# A nanobody against a Burkholderiaceae acyl carrier protein

The starting design was a 121-residue nanobody, modelled against a partly helical, partly looped face of an acyl carrier protein from Burkholderiaceae.

Target: MAITTEDVVDVFRRVFRQEIDISLDIPILDSGLKLESLRMMRALIEIQDLLGYELELENAFELFSLSINEFVEKLNTNNPVKTA

Starting nanobody: QVQLVESGGGLVQAGGSLRLSCAASGFISGSSLVWWYRQAPGKEREWVAAINLREGLTWYADSVKGRFTISRDNAKNTVYLQMNSLKPEDTAVYYCNVLVLLSRRNVEEYWGQGTQVTVSA

Predicted complex (target, then binder):
């Protein structure tokens, strides 16, 4: 399924337990989120469940180096079920 | 089943350098992700640097970019943090964290005991 920036922001706020305004246009690593390794993994696991396909979790830091806008675009574009 | 031992901490003057080591005993796969975190007295723990062991890709917090370098030696099961141009605000206990990715949903986390870094003005 396609995800939105709002879906991602909601997951991040809940999983990282932070109620901050998260910029959509800067890298997630630079967003003010307090990045703990397990919380990053839990966030990606929830997002893969929303997408309906499995992510390569070893790429977590590569994904978090994107902005939320880029993250959403990349994951929606890469969805193998989307084209079928 | 994985034990992590940090070393290399100590007292250093501002502008100085230290090299931290995180040595792992036990099996660490190439799919592991390794972090350095730090925690100053009375503050929350914060991430500092990270490395993907498979590809050697690295990431840094803004507060340390250009001063700290994370690297790996897979043959020694060891990750390093080279800290240059140290400032008093870098004073903290530094922790090594390893995530072992056993599967797409099965992750094991290991922490070291920490090593103290003190930077005097």

Numbering runs sequentially along each chain, not by an antibody scheme. The binder's Trp35, Trp47, Ala50 and Trp59 gathered around target Phe61, while CDR3 lay over target Leu38 and Met41. Binder Arg54 and Arg105 formed salt bridges with target Glu58 and Asp49, respectively. All structures and binding outcomes here were computed, and experiments might show otherwise.

## E55N/R104N

Binder Glu55, in CDR2, had no steady contact, and Arg104, in CDR3, lay against target Glu54. E55N/R104N appeared beneficial to predicted binding and became the working design. Asn55 grazed target Glu62, while Asn104 hydrogen-bonded to target Glu54 and, through its backbone, to Gln48. Removing a negative charge near an acidic surface may have helped, but this candidate could not separate the two replacements.

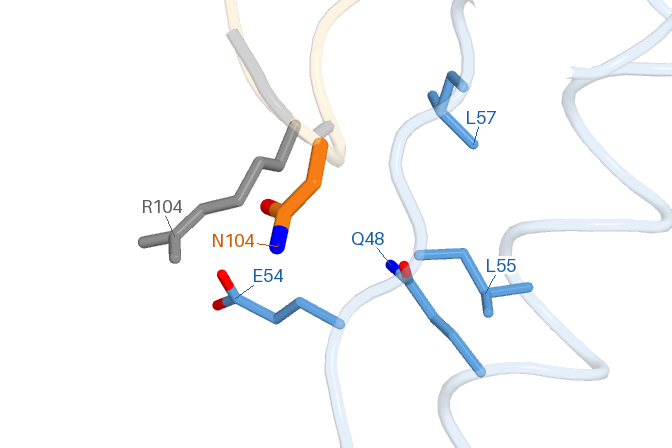
R104N beside target Gln48, Glu54, Leu55 and Leu57, with the old side chain gray, the new one orange and target residues blue. Only one of the repeated predictions is pictured each time, with dashes for its possible hydrogen bonds; a bond that most other predictions lack is treated as absent in the text.

## S31M

Binder Ser31, in CDR1, hydrogen-bonded to target Glu58. Against the working design, S31M was about equivalent in predicted binding, and serine stayed. Methionine only brushed Glu58, suggesting that the serine's bond had been worth little.

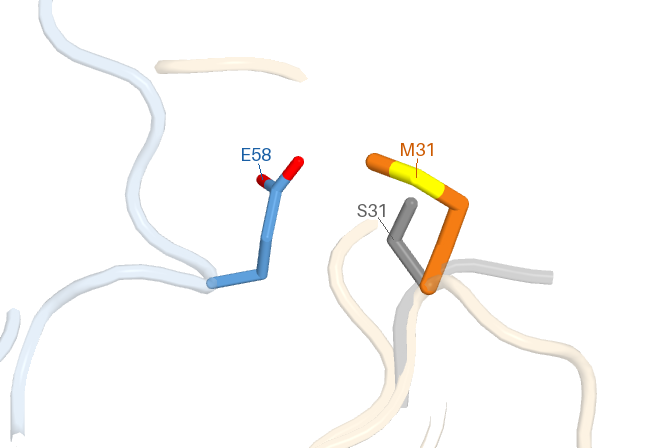
S31M beside target Glu58.

## N104S

Binder Asn104 held target Glu54 by packing and a hydrogen bond, and Gln48 through its backbone. The N104S variant brought no real predicted gain or loss and was not adopted. Serine reproduced those contacts, so the amide seemed dispensable.

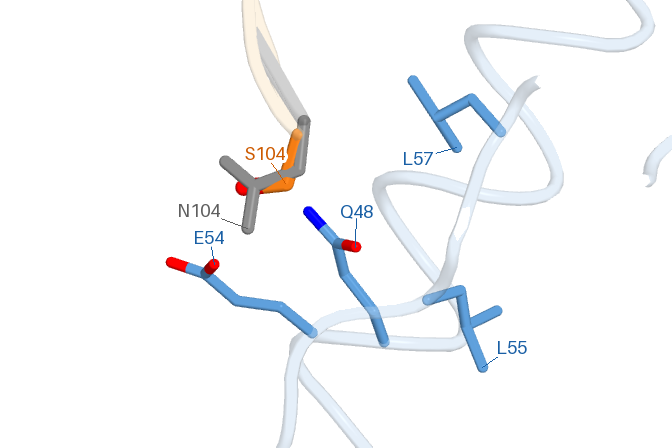
N104S with target Gln48, Glu54, Leu55 and Leu57.

## W35L/L101H

Binder Trp35, in CDR1, rested on target Ser37, Met40 and Phe61, and Leu101, in CDR3, on target Leu57 and Glu58. There was reason to expect that W35L/L101H made binding far weaker, and it was dropped. No reliable pose emerged. Shrinking a central aromatic residue or putting a polar ring against a leucine could each have been responsible.

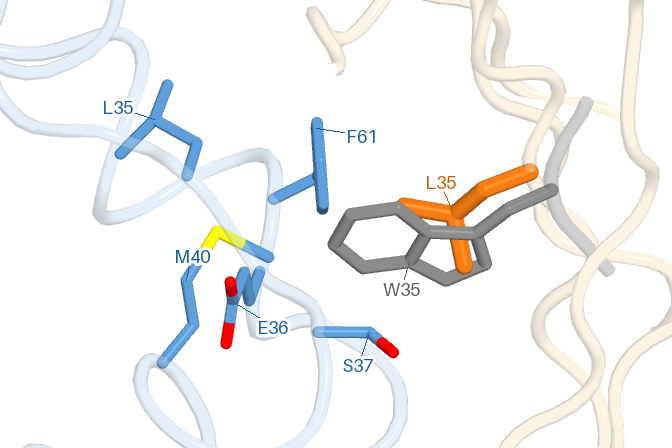
W35L with target Leu35, Glu36, Ser37, Met40 and Phe61.

## S31R

The next replacement again removed binder Ser31, the hydrogen-bond partner of target Glu58. S31R appeared beneficial to modelled binding and was carried forward. Arginine lay along Glu58 and formed a salt bridge with it. Binder Asn52, Arg54 and Asn104 also gained polar contacts with target Asn59, Glu56 and the Leu55 backbone, respectively. Since methionine had offered length without benefit, the charge probably mattered.

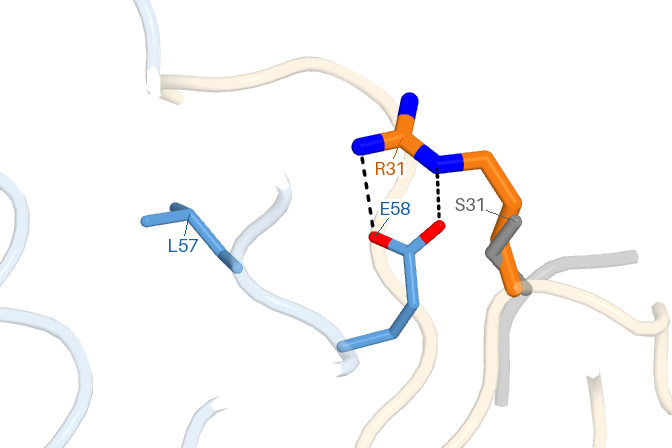
S31R beside target Leu57 and Glu58.

## L57Y/L99R

Binder Leu57, in CDR2, leaned on target Glu62, and Leu99, in CDR3, covered target Ser37, Leu38 and Met41. Compared with the working design, L57Y/L99R was predicted to bind far more weakly and was discarded. Its placement was too uncertain to read contacts from. Burying arginine on a hydrophobic patch was a plausible cost, though the bulkier tyrosine could also have interfered.

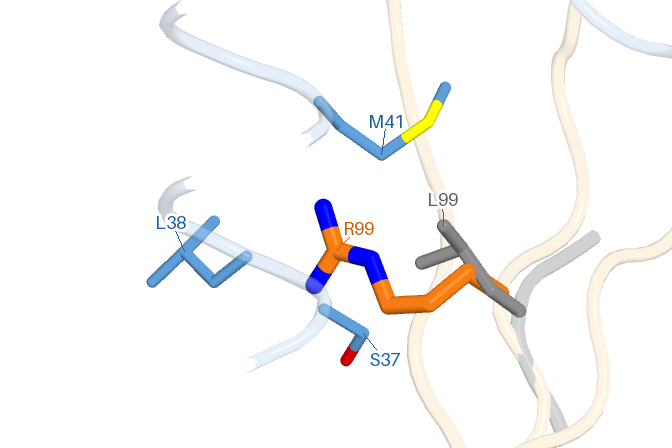
L99R with target Ser37, Leu38 and Met41.

## N55E

Binder Asn55 by now hydrogen-bonded to target Glu62. The N55E variant, which restored the original residue, was predicted to bind worse and was dropped. Glutamate made only glancing contact with target Asn59. Binder Asn52 lost its bond to that residue and binder Leu57 left target Glu62, although binder Leu33 gained target Met41. A carboxylate probably suited this acidic neighbourhood less than an amide that could donate a hydrogen bond.

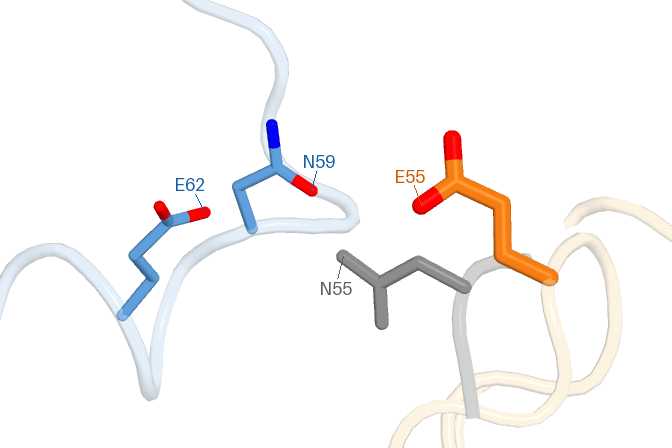
N55E beside target Asn59 and Glu62.

## L101Q

Binder Leu101 sat against target Leu57 and Glu58. There was reason to expect weaker binding from L101Q, so leucine stayed. Glutamine still touched target Leu57 and hydrogen-bonded to its backbone, but no longer packed against Glu58. Neither that bond nor a new contact between binder Leu33 and target Phe61 seemed to repay the loss of a nonpolar side chain.

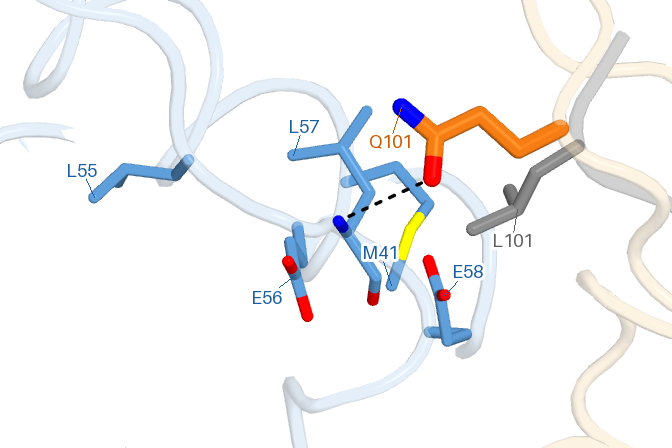
L101Q with target Met41, Leu55, Glu56, Leu57 and Glu58.

## R105F

Binder Arg105, in CDR3, formed a salt bridge with target Asp49. R105F appeared detrimental to computed binding and was set aside. Phenylalanine merely skimmed target Gln48, Asp49 and Glu54, apparently giving up a charge pair for little packing on a polar surface.

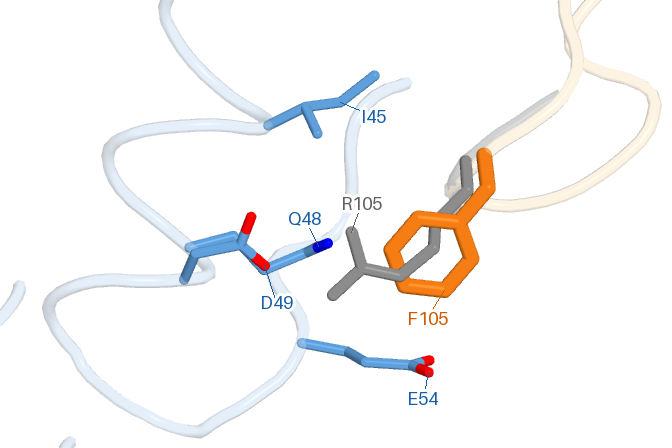
R105F with target Ile45, Gln48, Asp49 and Glu54.

## L33I

Binder Leu33, in CDR1, packed against target Glu58. Relative to the working design, L33I was stronger in predicted binding and was adopted. Isoleucine kept Glu58 and also reached target Phe61. Branching closer to the backbone may have fitted it better beside that ring.

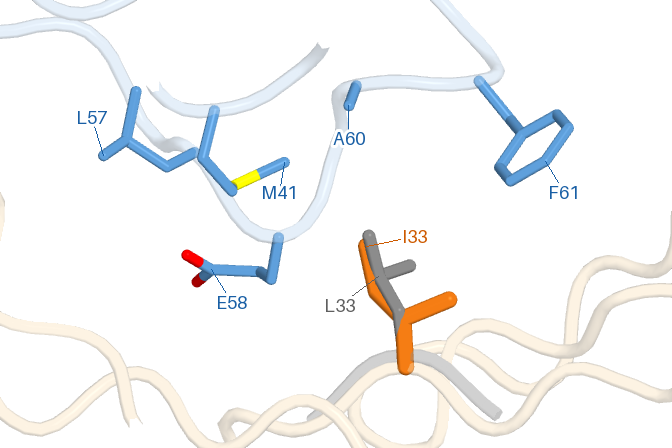
L33I with target Met41, Leu57, Glu58, Ala60 and Phe61.

## N55E with Ile33 present

Binder Asn55, still hydrogen-bonded to target Glu62, was again replaced by glutamate. This N55E variant was predicted to bind far worse and was dropped. The new carboxylate sat close to Glu62, and binder Asn52 and Trp59 lost their contacts with that residue. Repulsion between like charges was the likely cause.

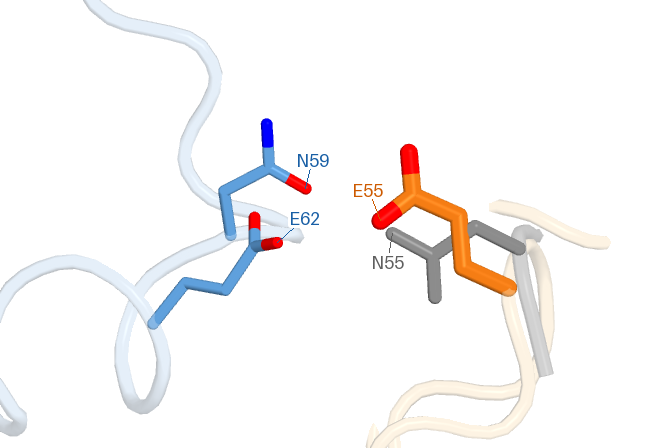
N55E near target Asn59 and Glu62.

## W59F

Binder Trp59, in CDR2, spanned target Phe61, Glu62 and Ser65. There was reason to expect that W59F left binding about unchanged, and tryptophan was retained. Phenylalanine kept Phe61 and Glu62, which suggested that the smaller ring sufficed and Ser65 contributed little.

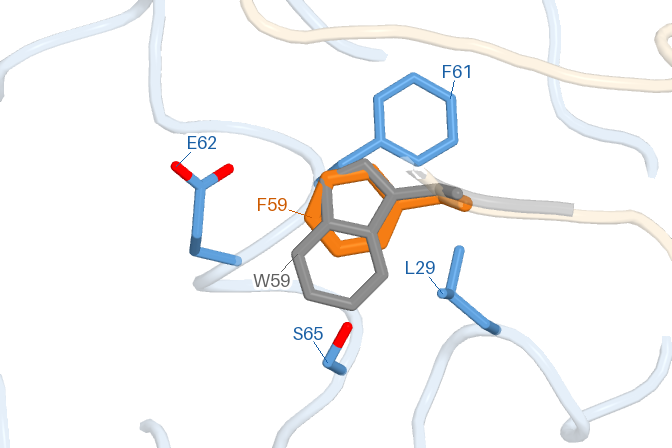
W59F with target Leu29, Phe61, Glu62 and Ser65.

## I28T/N55R

Binder Ile28, in CDR1, had no steady contact, while Asn55 bonded to target Glu62. I28T/N55R appeared detrimental to predicted binding and was not kept. Thr28 likewise made no steady contact, and Arg55 hydrogen-bonded to target Asn59 instead of pairing with Glu62. Binder Asn52 lost its bonds to both, and Ile33 lost target Phe61. The long arginine may have disturbed this network, though an indirect effect of Thr28 could not be excluded.

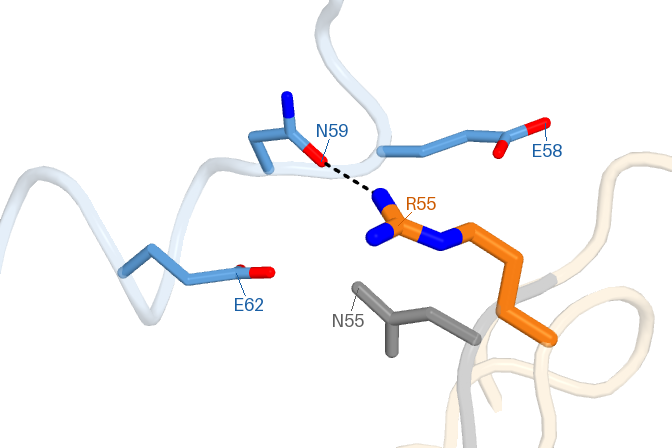
N55R with target Glu58, Asn59 and Glu62.

## I33H/L57I

Binder Ile33 touched target Glu58 and Phe61, and binder Leu57 touched target Glu62. Against the working design, I33H/L57I was far weaker in modelled binding and was rejected. Both new residues kept those contacts, and His33 added a hydrogen bond to the Glu58 backbone. Despite some gains elsewhere, binder Arg54 lost its packing and salt bridge with Glu58, and Asn52 its bond to Glu62. Those losses may explain the decline, but could not be assigned to either replacement.

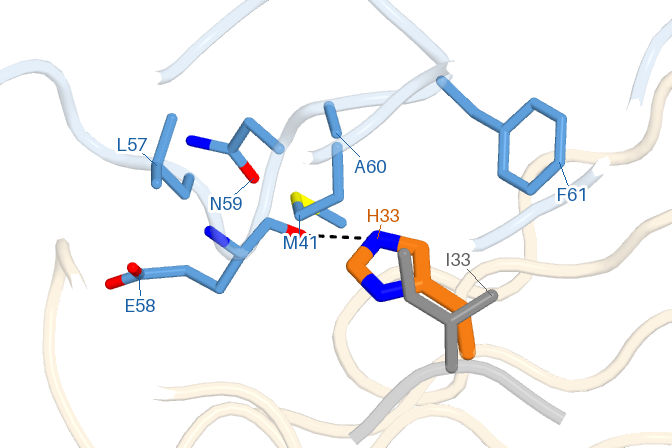
I33H with target Met41, Leu57, Glu58, Asn59, Ala60 and Phe61.

## L101I/N104W

Binder Leu101 lay on target Leu57 and Glu58, while Asn104 hydrogen-bonded to target Glu54 and Gln48. The L101I/N104W variant was predicted to bind better and became the working design. Ile101 kept the same partners. Trp104 retained the backbone bond to Gln48 and packed on Glu54 without hydrogen-bonding to it. Binder Arg105 gained target Ile45, while binder Glu44 and Leu99 lost target Lys34 and Ser37, respectively. Better CDR3 packing was a possible reason, but neither replacement was tested alone.

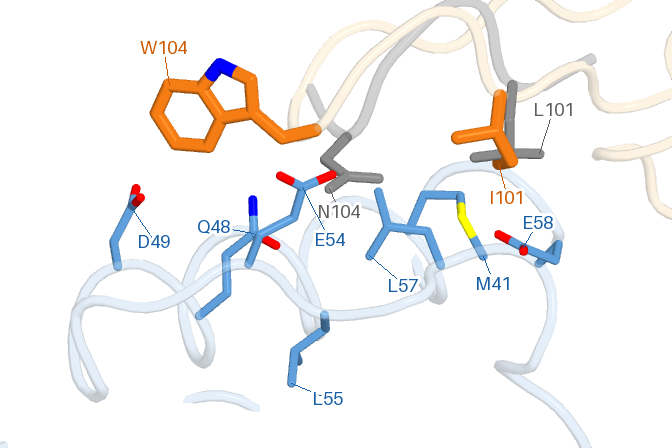
N104W and L101I with target Met41, Gln48, Asp49, Glu54, Leu55, Leu57 and Glu58.

## R54L/N55D

Binder Arg54, in CDR2, formed salt bridges with target Glu56 and Glu58 and hydrogen-bonded to Asn59, while binder Asn55 bonded to target Glu62. There was reason to expect far weaker binding from R54L/N55D, and it was discarded. Leu54 kept only the packing on Glu58, and Asp55 placed a negative charge near Glu62. Both changes probably worsened the electrostatic fit, outweighing the restored salt bridge between binder Glu44 and target Lys34.

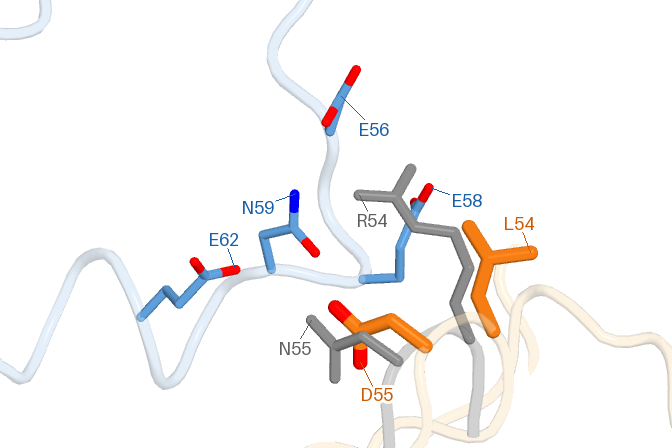
R54L and N55D with target Glu56, Glu58, Asn59 and Glu62.

## The resulting design

The best design carried S31R/L33I/E55N/L101I/R104W. It was predicted to bind far better than the start, with a confidently modelled interface.

Final nanobody: QVQLVESGGGLVQAGGSLRLSCAASGFISGRSIVWWYRQAPGKEREWVAAINLRNGLTWYADSVKGRFTISRDNAKNTVYLQMNSLKPEDTAVYYCNVLVILSWRNVEEYWGQGTQVTVSA

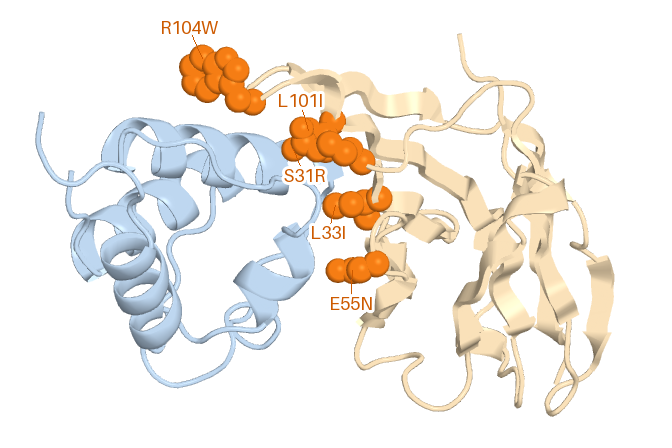
The whole final complex, with the target pale blue, the binder pale orange and side chains that differ from the start as orange spheres.

## What this target wants

The predictions favored a nonpolar centre bordered by positive charges and hydrogen-bond donors. Target Phe61 was enclosed by binder Ile33, Trp35, Trp47, Ala50 and Trp59, with phenylalanine serving about equally well at 59. Binder Leu99 and Val107 covered target Met41, and an aliphatic residue at 101 suited target Leu57.

Along the acidic edge, the models favored binder arginines at 31 and 54 for target Glu58, the latter also reaching Glu56, and at 105 for target Asp49. Neutral Asn52 and Asn55 suited target Asn59 and Glu62. Binder position 104 kept its backbone bond to target Gln48 with asparagine, serine or tryptophan.

The clearest predicted liabilities were an acid at binder position 55, glutamine at 101 and phenylalanine in place of Arg105. Arginine at 55, histidine at 33 or 101, and replacements of Trp35, Arg54, Leu57 or Leu99 also merit caution, although each was predicted to weaken binding only as part of a pair.